Interface mutations in a nanobody designed against a PilT domain protein

The starting design is a 117-residue nanobody (VHH) that sits on a largely helical face of its target, a PilT domain protein, using CDR2, CDR3 and part of the framework. Nothing here is measured: all structures and all effects on binding are a model's predictions.

Target sequence: MESYVFDTYAVLGYFLDEPSAETIAGILELAKNNQIRLYMSWINVGEVYYIIQRRYDRKIAIELVENIKAWPIELIKVSHEQVIVAGDIKAKYPMSLGDSYVAALTIQVRGVLLTADKEFQQLENRIIKIKWLRKHR

Starting binder sequence: QVQLQESGGGLVQPGGSLRLSCAASGSISSKYDMGWYRQAPGKQREPVAISFSKGGILYAEPVKGRFTISRDNAQNKVYLQMNSLKPEDTAVYYCWLDNFEQFRRSWGQGTQVTVSS

Backbone model:
């Protein structure tokens, strides 16, 4: 059974119907049917929360977080091991600390990162596998 | 699968009003998120107004205070009241619903709204 990792923008793409939204819906359906395992860090849930709160309001942000909690996705708390792995990545590669945690989770679950963020290209086939989301319909 | 059909689009002068209606062919329950998206020529489709199943309502910033979404689950309809229309509101408007338990999204065929003097 293959494992996938969502970043913040996979969730936002679904919520806002960005070009990748149909792909994300299909992956959620597969996870609901136990055909894949799907993971997301609580750090990225927090990022969805503040982005939606900033752009719209707190009530909508809370509602979206509650919806994500009901999704067929495992929400992973940050572990001490993830902190060290993320730090090692951040020290070696020019990327945000948040993206370093996404990469650390992807390694931990032996998964494939679902992203459209080109920042992750420097990690592909070195330390993580990536399934690239489309930016255009 | 739920099928959606929009109506109520048309040509209107700036400052005018239109009311869009969306009829669903299948049962709509309170568990669906429903709303309206629009696509102007040469642009990507964007959210306009969303009525969330748990009661929250999202409006895109350019339409706040001018547009009002409402839903009638008993009649399987959702509405968009559009007031104080501007030329930049010109687009094809799509009705949308999302069944978050099935992750199957439904789109209408779209209705054209044109705001022109």
């Amino acid at each position: 059974m293959e494992s996938y990792v969502f970043d913040t923008y996979a969730v936002l793409g679904y919520f806002l119907d960005e070009p990748s939204a149909e792909t994300i819906a299909g992956i959620l359906e597969l996870a609901k049917n136990n055909q894949i395992r799907l993971y997301m860090s609580w750090i990225n849930v927090g990022e969805v929360y503040y982005i939606i709160q900033r752009r719209y309001d707190r009530k909508i942000a809370i509602e979206l977080v509650e919806n994500i909690k009901a999704w067929p996705i495992e929400l992973i708390k940050v572990s001490h091991e993830q902190v060290i792995v993320a730090g090692d990545i951040k020290a070696k590669y020019p990327m945000s600390l948040g993206d370093s945690y996404v990469a650390a989770l992807t390694i931990q679950v032996r998964g494939v990162l679902l992203t459209a963020d080109k920042e992750f290209q420097q990690l592909e086939n070195r330390i993580i596998k990536i399934k690239w989301l489309r930016k255009h319909r | 699968q739920v099928q959606l059909q929009e109506s109520g689009g048309g040509l209107v002068q700036p400052g005018g009003s239109l009311r869009l209606s969306c009829a669903a062919s299948g049962s709509i329950s309170s568990k669906y998120d429903m709303g309206w998206y629009r696509q102007a020529p040469g642009k990507q489709r964007e959210p306009v107004a969303i009525s969330f199943s748990k009661g929250g309502i999202l409006y895109a910033e350019p339409v706040k205070g001018r547009f009002t979404i409402s839903r009638d689950n008993a009649q399987n309809k959702v509405y968009l009241q559009m007031n104080s229309l501007k030329p930049e509101d010109t687009a094809v408007y799509y009705c949308w619903l999302d069944n978050f338990e099935q992750f199957r999204r439904s789109w209408g065929q779209g209705t054209q709204v044109t705001v022109s003097s």

Numbering runs sequentially along each chain, not by an antibody scheme. In the binder's CDR2, Phe52 and Leu58 rest against target Phe15 and Ile60. In CDR3, Phe103 lies against target Leu28, Lys32, Trp71 and Pro72, while Arg104 and Arg105 pair with acidic target side chains. Framework residues Tyr37, Arg45 and Trp107 gather around target Asp17. Each candidate mutates the current lead, meaning the best binder so far.

The first candidate carries D98T, F103W and R105F. Originally, Asp98 hydrogen-bonds to target Tyr14, Phe103 covers the patch around target Leu28, and Arg105 touches target Tyr14 and forms salt bridges with Asp17 and Glu22. Evaluated together, the mutations hurt predicted binding. No reliable pose emerges, so the cause is uncertain, although removing the arginine's charge may contribute.

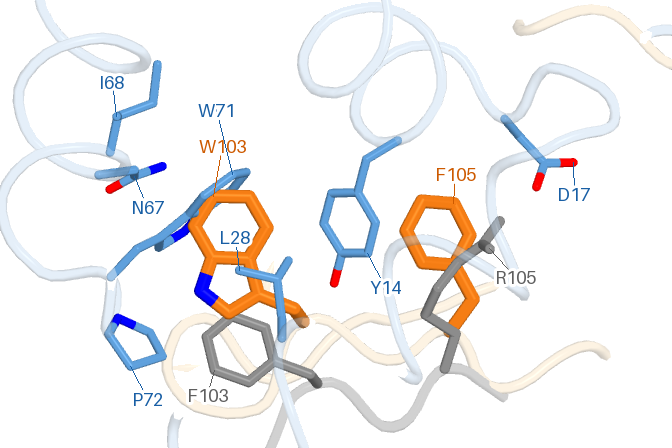
F103W and R105F are overlaid on the earlier pose near target Tyr14, Asp17 and Trp71, with old side chains gray, new ones orange and target residues blue. Throughout, dashed lines are the polar contacts of just the one model drawn; only those that persist from model to model count as bonds in the text.

The next candidate combines G56A, at a glycine that grazes target Glu63, with D98R and F103Y, which replace the residues facing target Tyr14 and Leu28. In the model, this binder is far superior to the starting design, and it becomes the current lead. Ala56 packs against target Lys59, Ile60 and Glu63, with a backbone hydrogen bond to Glu63. Arg98 bonds to the backbone of target Tyr14, and Tyr103 adds a backbone hydrogen bond with that residue while reaching target Ala25 and Glu29. Fuller packing and a positive charge near an acidic surface probably help, but no mutation can be credited alone.

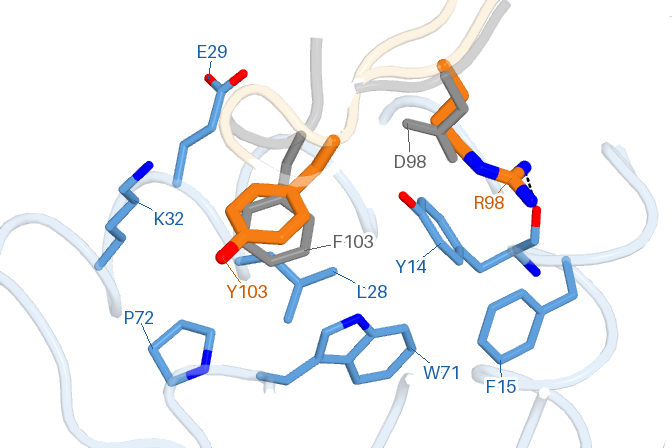
F103Y and D98R are shown with target Tyr14, Leu28, Glu29 and Lys32.

F52L, L58F and R98S alter Phe52, now against target Glu63 and Leu64; Leu58, against target Tyr56 and Ile60; and Arg98, bonded to target Tyr14. Incorporating them is expected to reduce affinity sharply. The binder cannot be placed with confidence, so disturbed CDR2 packing and loss of the arginine's bond are only possible explanations.

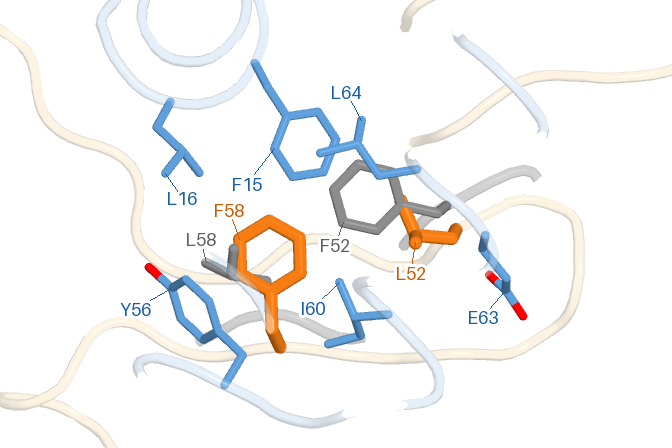
L58F and F52L are shown with target Tyr56, Ile60, Glu63 and Leu64.

D33N neutralizes Asp33, which lies near the like charge of target Glu63, and S53A trims a serine that shares a backbone hydrogen bond with that glutamate. The pair hurts computed binding. Ala53 keeps the bond, while Asn33 only brushes target Glu63 and Asn67. Relieving repulsion would ordinarily help, and the contacts do not explain the decline.

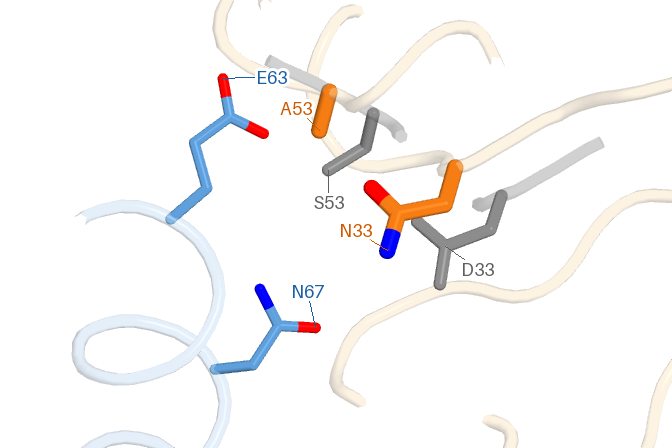
S53A and D33N are shown with target Glu63 and Asn67.

K54L, E101D and R105S come next. Lys54 forms a salt bridge with target Glu66 and a backbone hydrogen bond with Glu63, Glu101 has a backbone bond with target Lys32, and Arg105 pairs with target Asp17. The set is predicted to make a superior binder and is carried forward. Both backbone bonds persist, Leu54 lies along target Glu63 and Glu66, and Ser105 has no stable contact. The lost salt bridges thus appear dispensable, perhaps because exposed ion pairs gain little over solvation by water.

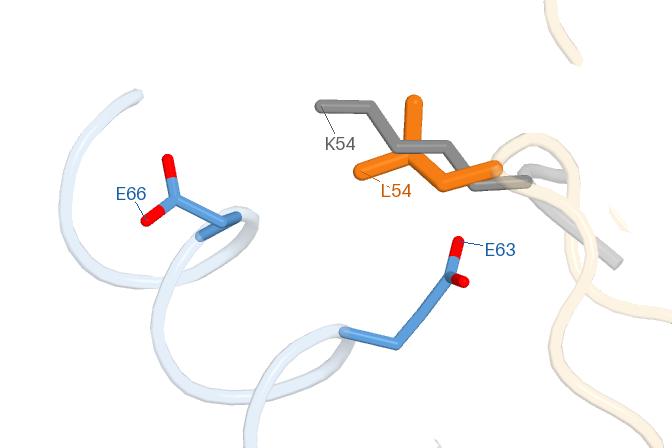
K54L is shown with target Glu63 and Glu66.

A56V, D101Y and Y103T change the alanine against target Lys59, Ile60 and Glu63, the aspartate bonded to target Lys32, and the tyrosine stretching from target Tyr14 to Pro72. Incorporating them greatly reduces modelled affinity, and no dependable pose is found. Threonine presumably cannot cover the ring's surface, though either larger substitution could also interfere.

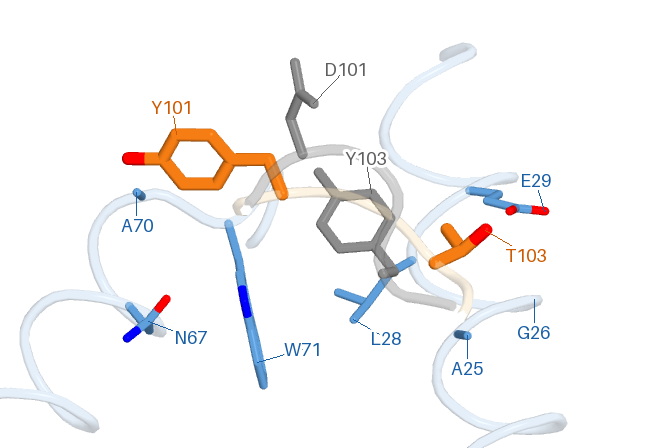
Y103T and D101Y are overlaid on the earlier pose near target Ala25, Leu28, Glu29 and Trp71.

L54W, Y103E and S105N replace the leucine along target Glu63 and Glu66, the same broadly packed tyrosine, and a serine without a steady partner. Together they hurt predicted binding severely. The pose is again unresolved, but a glutamate at binder position 103 would plausibly sit poorly beside target Leu28 and Glu29.

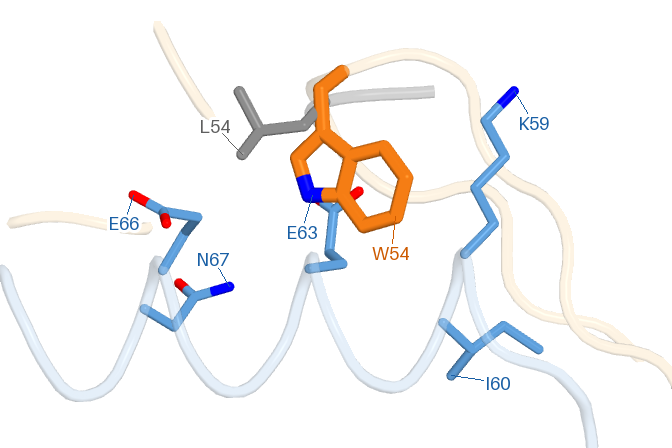
L54W is overlaid on the earlier pose near target Glu63, Glu66 and Asn67.

F52Y adds a hydroxyl to the ring on target Glu63 and Leu64, and F100I removes a ring resting on target Ala70. The predicted binding is on par with the current lead, which is retained. Tyr52 keeps the old contacts and adds target Ile60, whereas Ile100 makes no lasting contact. This suggests that position 52 accepts either ring and that the contact with target Ala70 matters little.

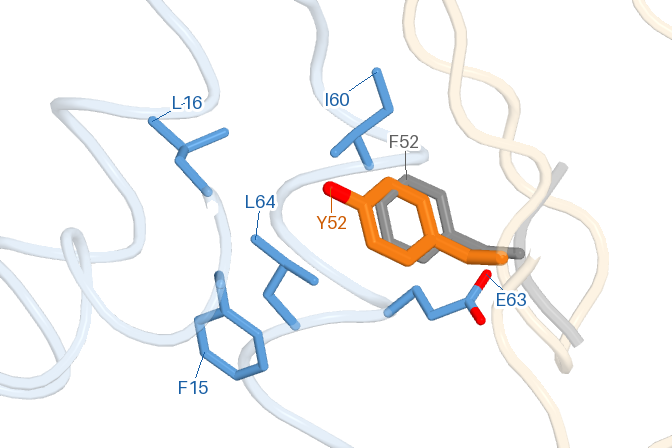
F52Y is shown with target Ile60, Glu63 and Leu64.

L54Y, F100L and Y103L affect the leucine on target Glu63 and Glu66, the phenylalanine on target Ala70, and the tyrosine bonded to target Tyr14. Incorporating them is expected to reduce affinity greatly. The binder shifts: Tyr54 occupies the patch at target Tyr14, Leu28, Trp71 and Pro72, and Leu103 moves toward target Tyr56, Ile60 and Leu64. One reading is that the former patch favors an aromatic ring, even from the other loop.

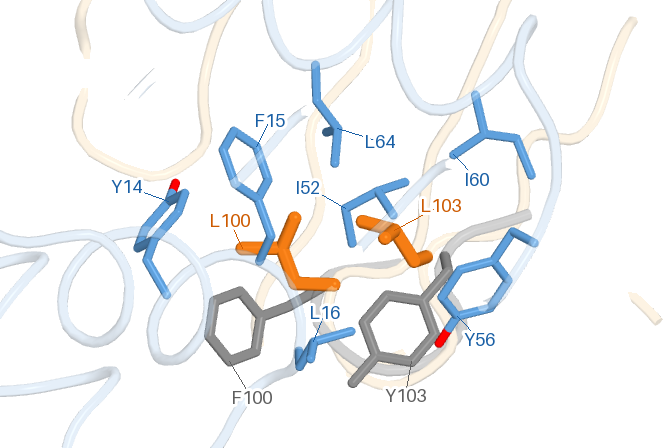
Y103L and F100L are shown near target Tyr14, Leu16, Tyr56 and Ile60, with the old binder overlaid on the new pose.

F100Y, D101E and S105Y enlarge the residue on target Ala70, the one bonded to target Lys32, and the unengaged serine. On evaluation, they hurt computed binding badly. Tyr100 hydrogen-bonds to target Asn67 and Tyr105 to the backbone of target Tyr14, but Glu101 scarcely reaches target Lys32, and binder Arg104 leaves target Ala25. The added bulk may displace CDR3 at a cost that the new bonds do not repay.

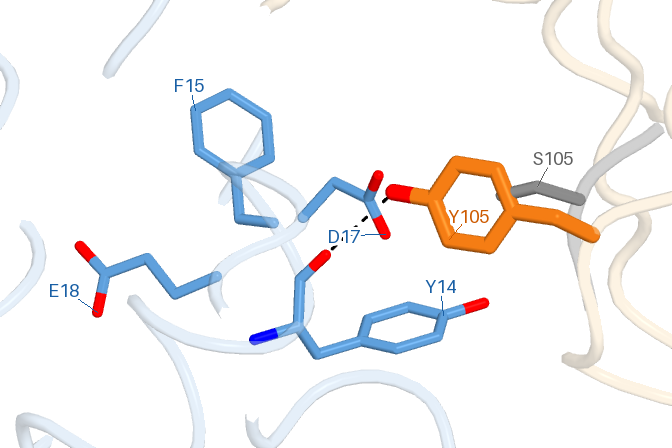
S105Y is shown with target Tyr14, Phe15, Asp17 and Glu18.

G55E changes a glycine at the edge of target Lys59 and Glu63, and F100N replaces the ring on target Ala70. The resulting binder is predicted to be superior and becomes the current lead. Glu55 remains peripheral and Asn100 only grazes target Asn67. Elsewhere, binder Tyr37 gains a hydrogen bond to the backbone of target Leu16, and binder Trp96 packs against target Asp17. The benefit may be indirect, although both contacts also appear with F52Y and F100I, which bring no gain.

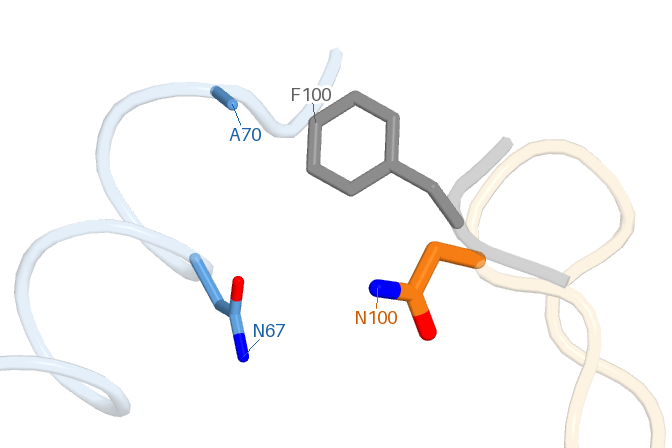
F100N is shown with target Asn67 and Ala70.

S53A and Q102T alter the serine bonded to target Glu63 and a glutamine lightly touching target Glu29. Incorporating them is not expected to alter affinity appreciably, and the current lead stands. Both contacts survive, suggesting that neither original side chain is essential.

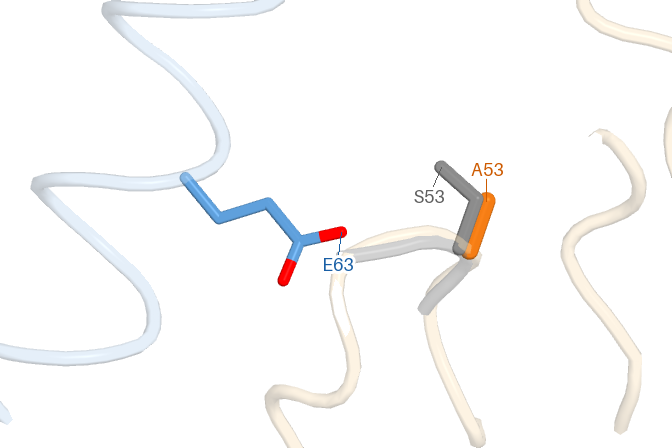
S53A is shown with target Glu63.

S53A is next combined with K31N, at a lysine with no regular target contact, and E55G, at the glutamate skirting target Lys59 and Glu63. The set neither helps nor hurts predicted binding and is not kept. Ala53 and Gly55 both make backbone bonds with target Glu63. Binder Arg98 exchanges a salt bridge with target Asp17 for contacts with Phe15, possibly an even trade.

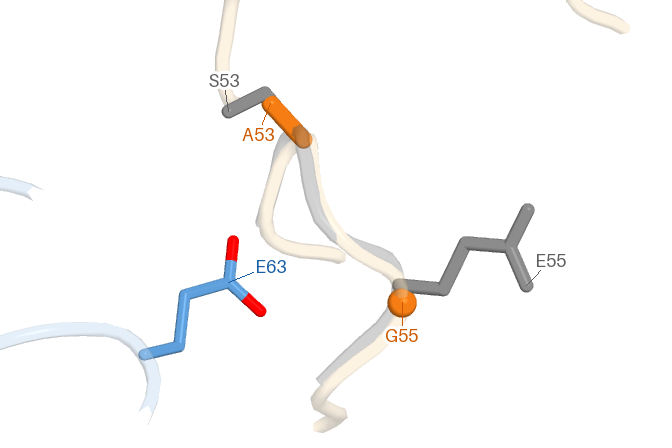
E55G and S53A are shown with target Glu63.

E55G, I57L and Q102T all change marginal contacts: Glu55 near target Lys59 and Glu63, Ile57 near target Asp57 and Ile60, and Gln102 near target Glu29. Modelled binding is on par with the current lead, which stays. Gly55 again bonds to target Glu63, while Leu57 and Thr102 remain at the rim. Two neutral reversions of position 55 hint that F100N mattered more in the earlier gain.

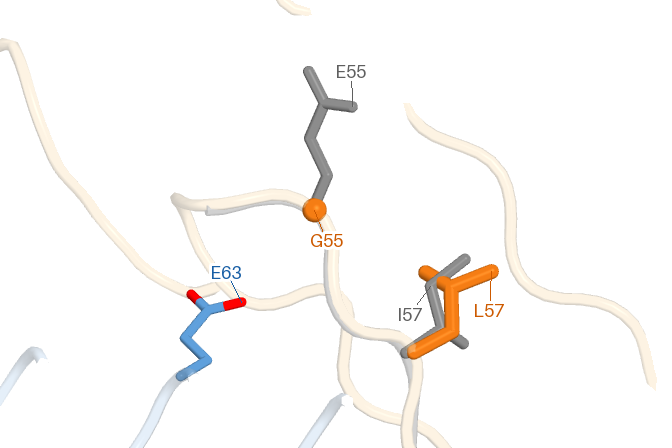
E55G and I57L are shown with target Glu63.

S53A, L54I and S105L replace two residues with backbone bonds to target Glu63 and a serine that, in the current lead, hydrogen-bonds to target Asp17. Incorporating them reduces predicted affinity steeply. Ala53 disengages, Ile54 touches target Glu63 without the bond, and Leu105 merely brushes target Glu22. Since S53A can be tolerated, the likelier causes are the beta-branched isoleucine or the loss of the small polar serine at 105.

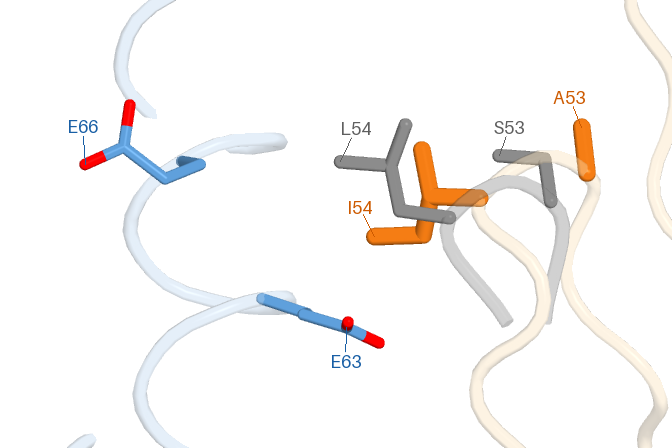
L54I and S53A are shown with target Glu63 and Glu66.

F52L, S53G and Y59I change the ring on target Glu63 and Leu64, the serine bonded to target Glu63, and a tyrosine just reaching target Tyr56. They hurt computed binding greatly. Leu52 contacts target Phe15 and Leu64, binder positions 53 and 54 lose their bonds to target Glu63, and binder Glu55 approaches that like charge. A smaller side chain followed by a flexible glycine may loosen CDR2.

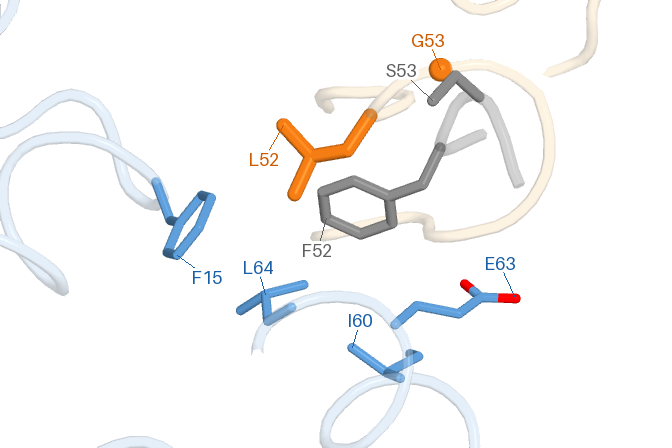
F52L and S53G are shown with target Phe15, Ile60, Glu63 and Leu64.

The best design overall carries K54L, G55E, G56A, D98R, F100N, E101D, F103Y and R105S. It is predicted to bind far better than the starting design, with a confidently modelled interface.

Final binder sequence: QVQLQESGGGLVQPGGSLRLSCAASGSISSKYDMGWYRQAPGKQREPVAISFSLEAILYAEPVKGRFTISRDNAQNKVYLQMNSLKPEDTAVYYCWLRNNDQYRSSWGQGTQVTVSS

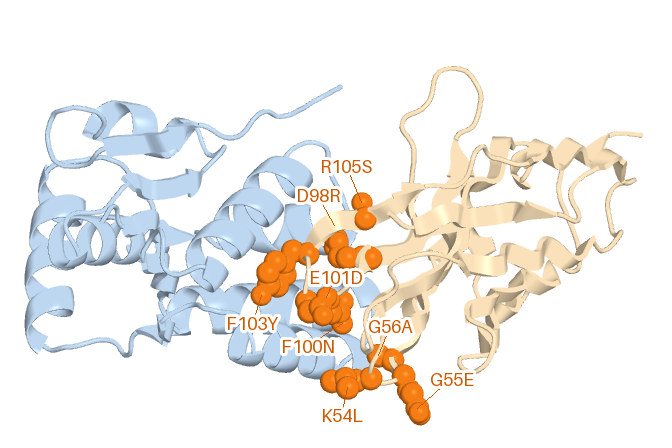
The final complex is shown with the target pale blue, the binder pale orange and the mutated side chains as orange spheres.

The predictions favor a CDR2 that holds target Glu63 through backbone hydrogen bonds at binder positions 53, 54 and 56. They favor an aromatic ring at 52, leucine at 54 and alanine at 56, with Leu58 retained against target Tyr56 and Ile60. In CDR3 they favor tyrosine at 103, spanning target Tyr14 and the helix from Ala25 to Lys32, and arginine at 98, beside target Tyr14 and Asp17. Binder Arg104 pairs with target Glu22 and Glu29, binder Asp101 keeps a backbone bond with target Lys32, and binder Tyr37, Trp96, Ser105 and Trp107 surround target Asp17. Asparagine at 100 and serine at 105 suit this arrangement, while binder positions 31, 55, 57 and 102 appear tolerant of the changes tried.

The predictions disfavor nonaromatic residues at binder positions 52 and 103, aromatic or beta-branched residues at 54, serine or threonine at 98, and large hydrophobic residues at 105. Because every candidate combines mutations, each of these preferences is an inference from the sets in which it appears.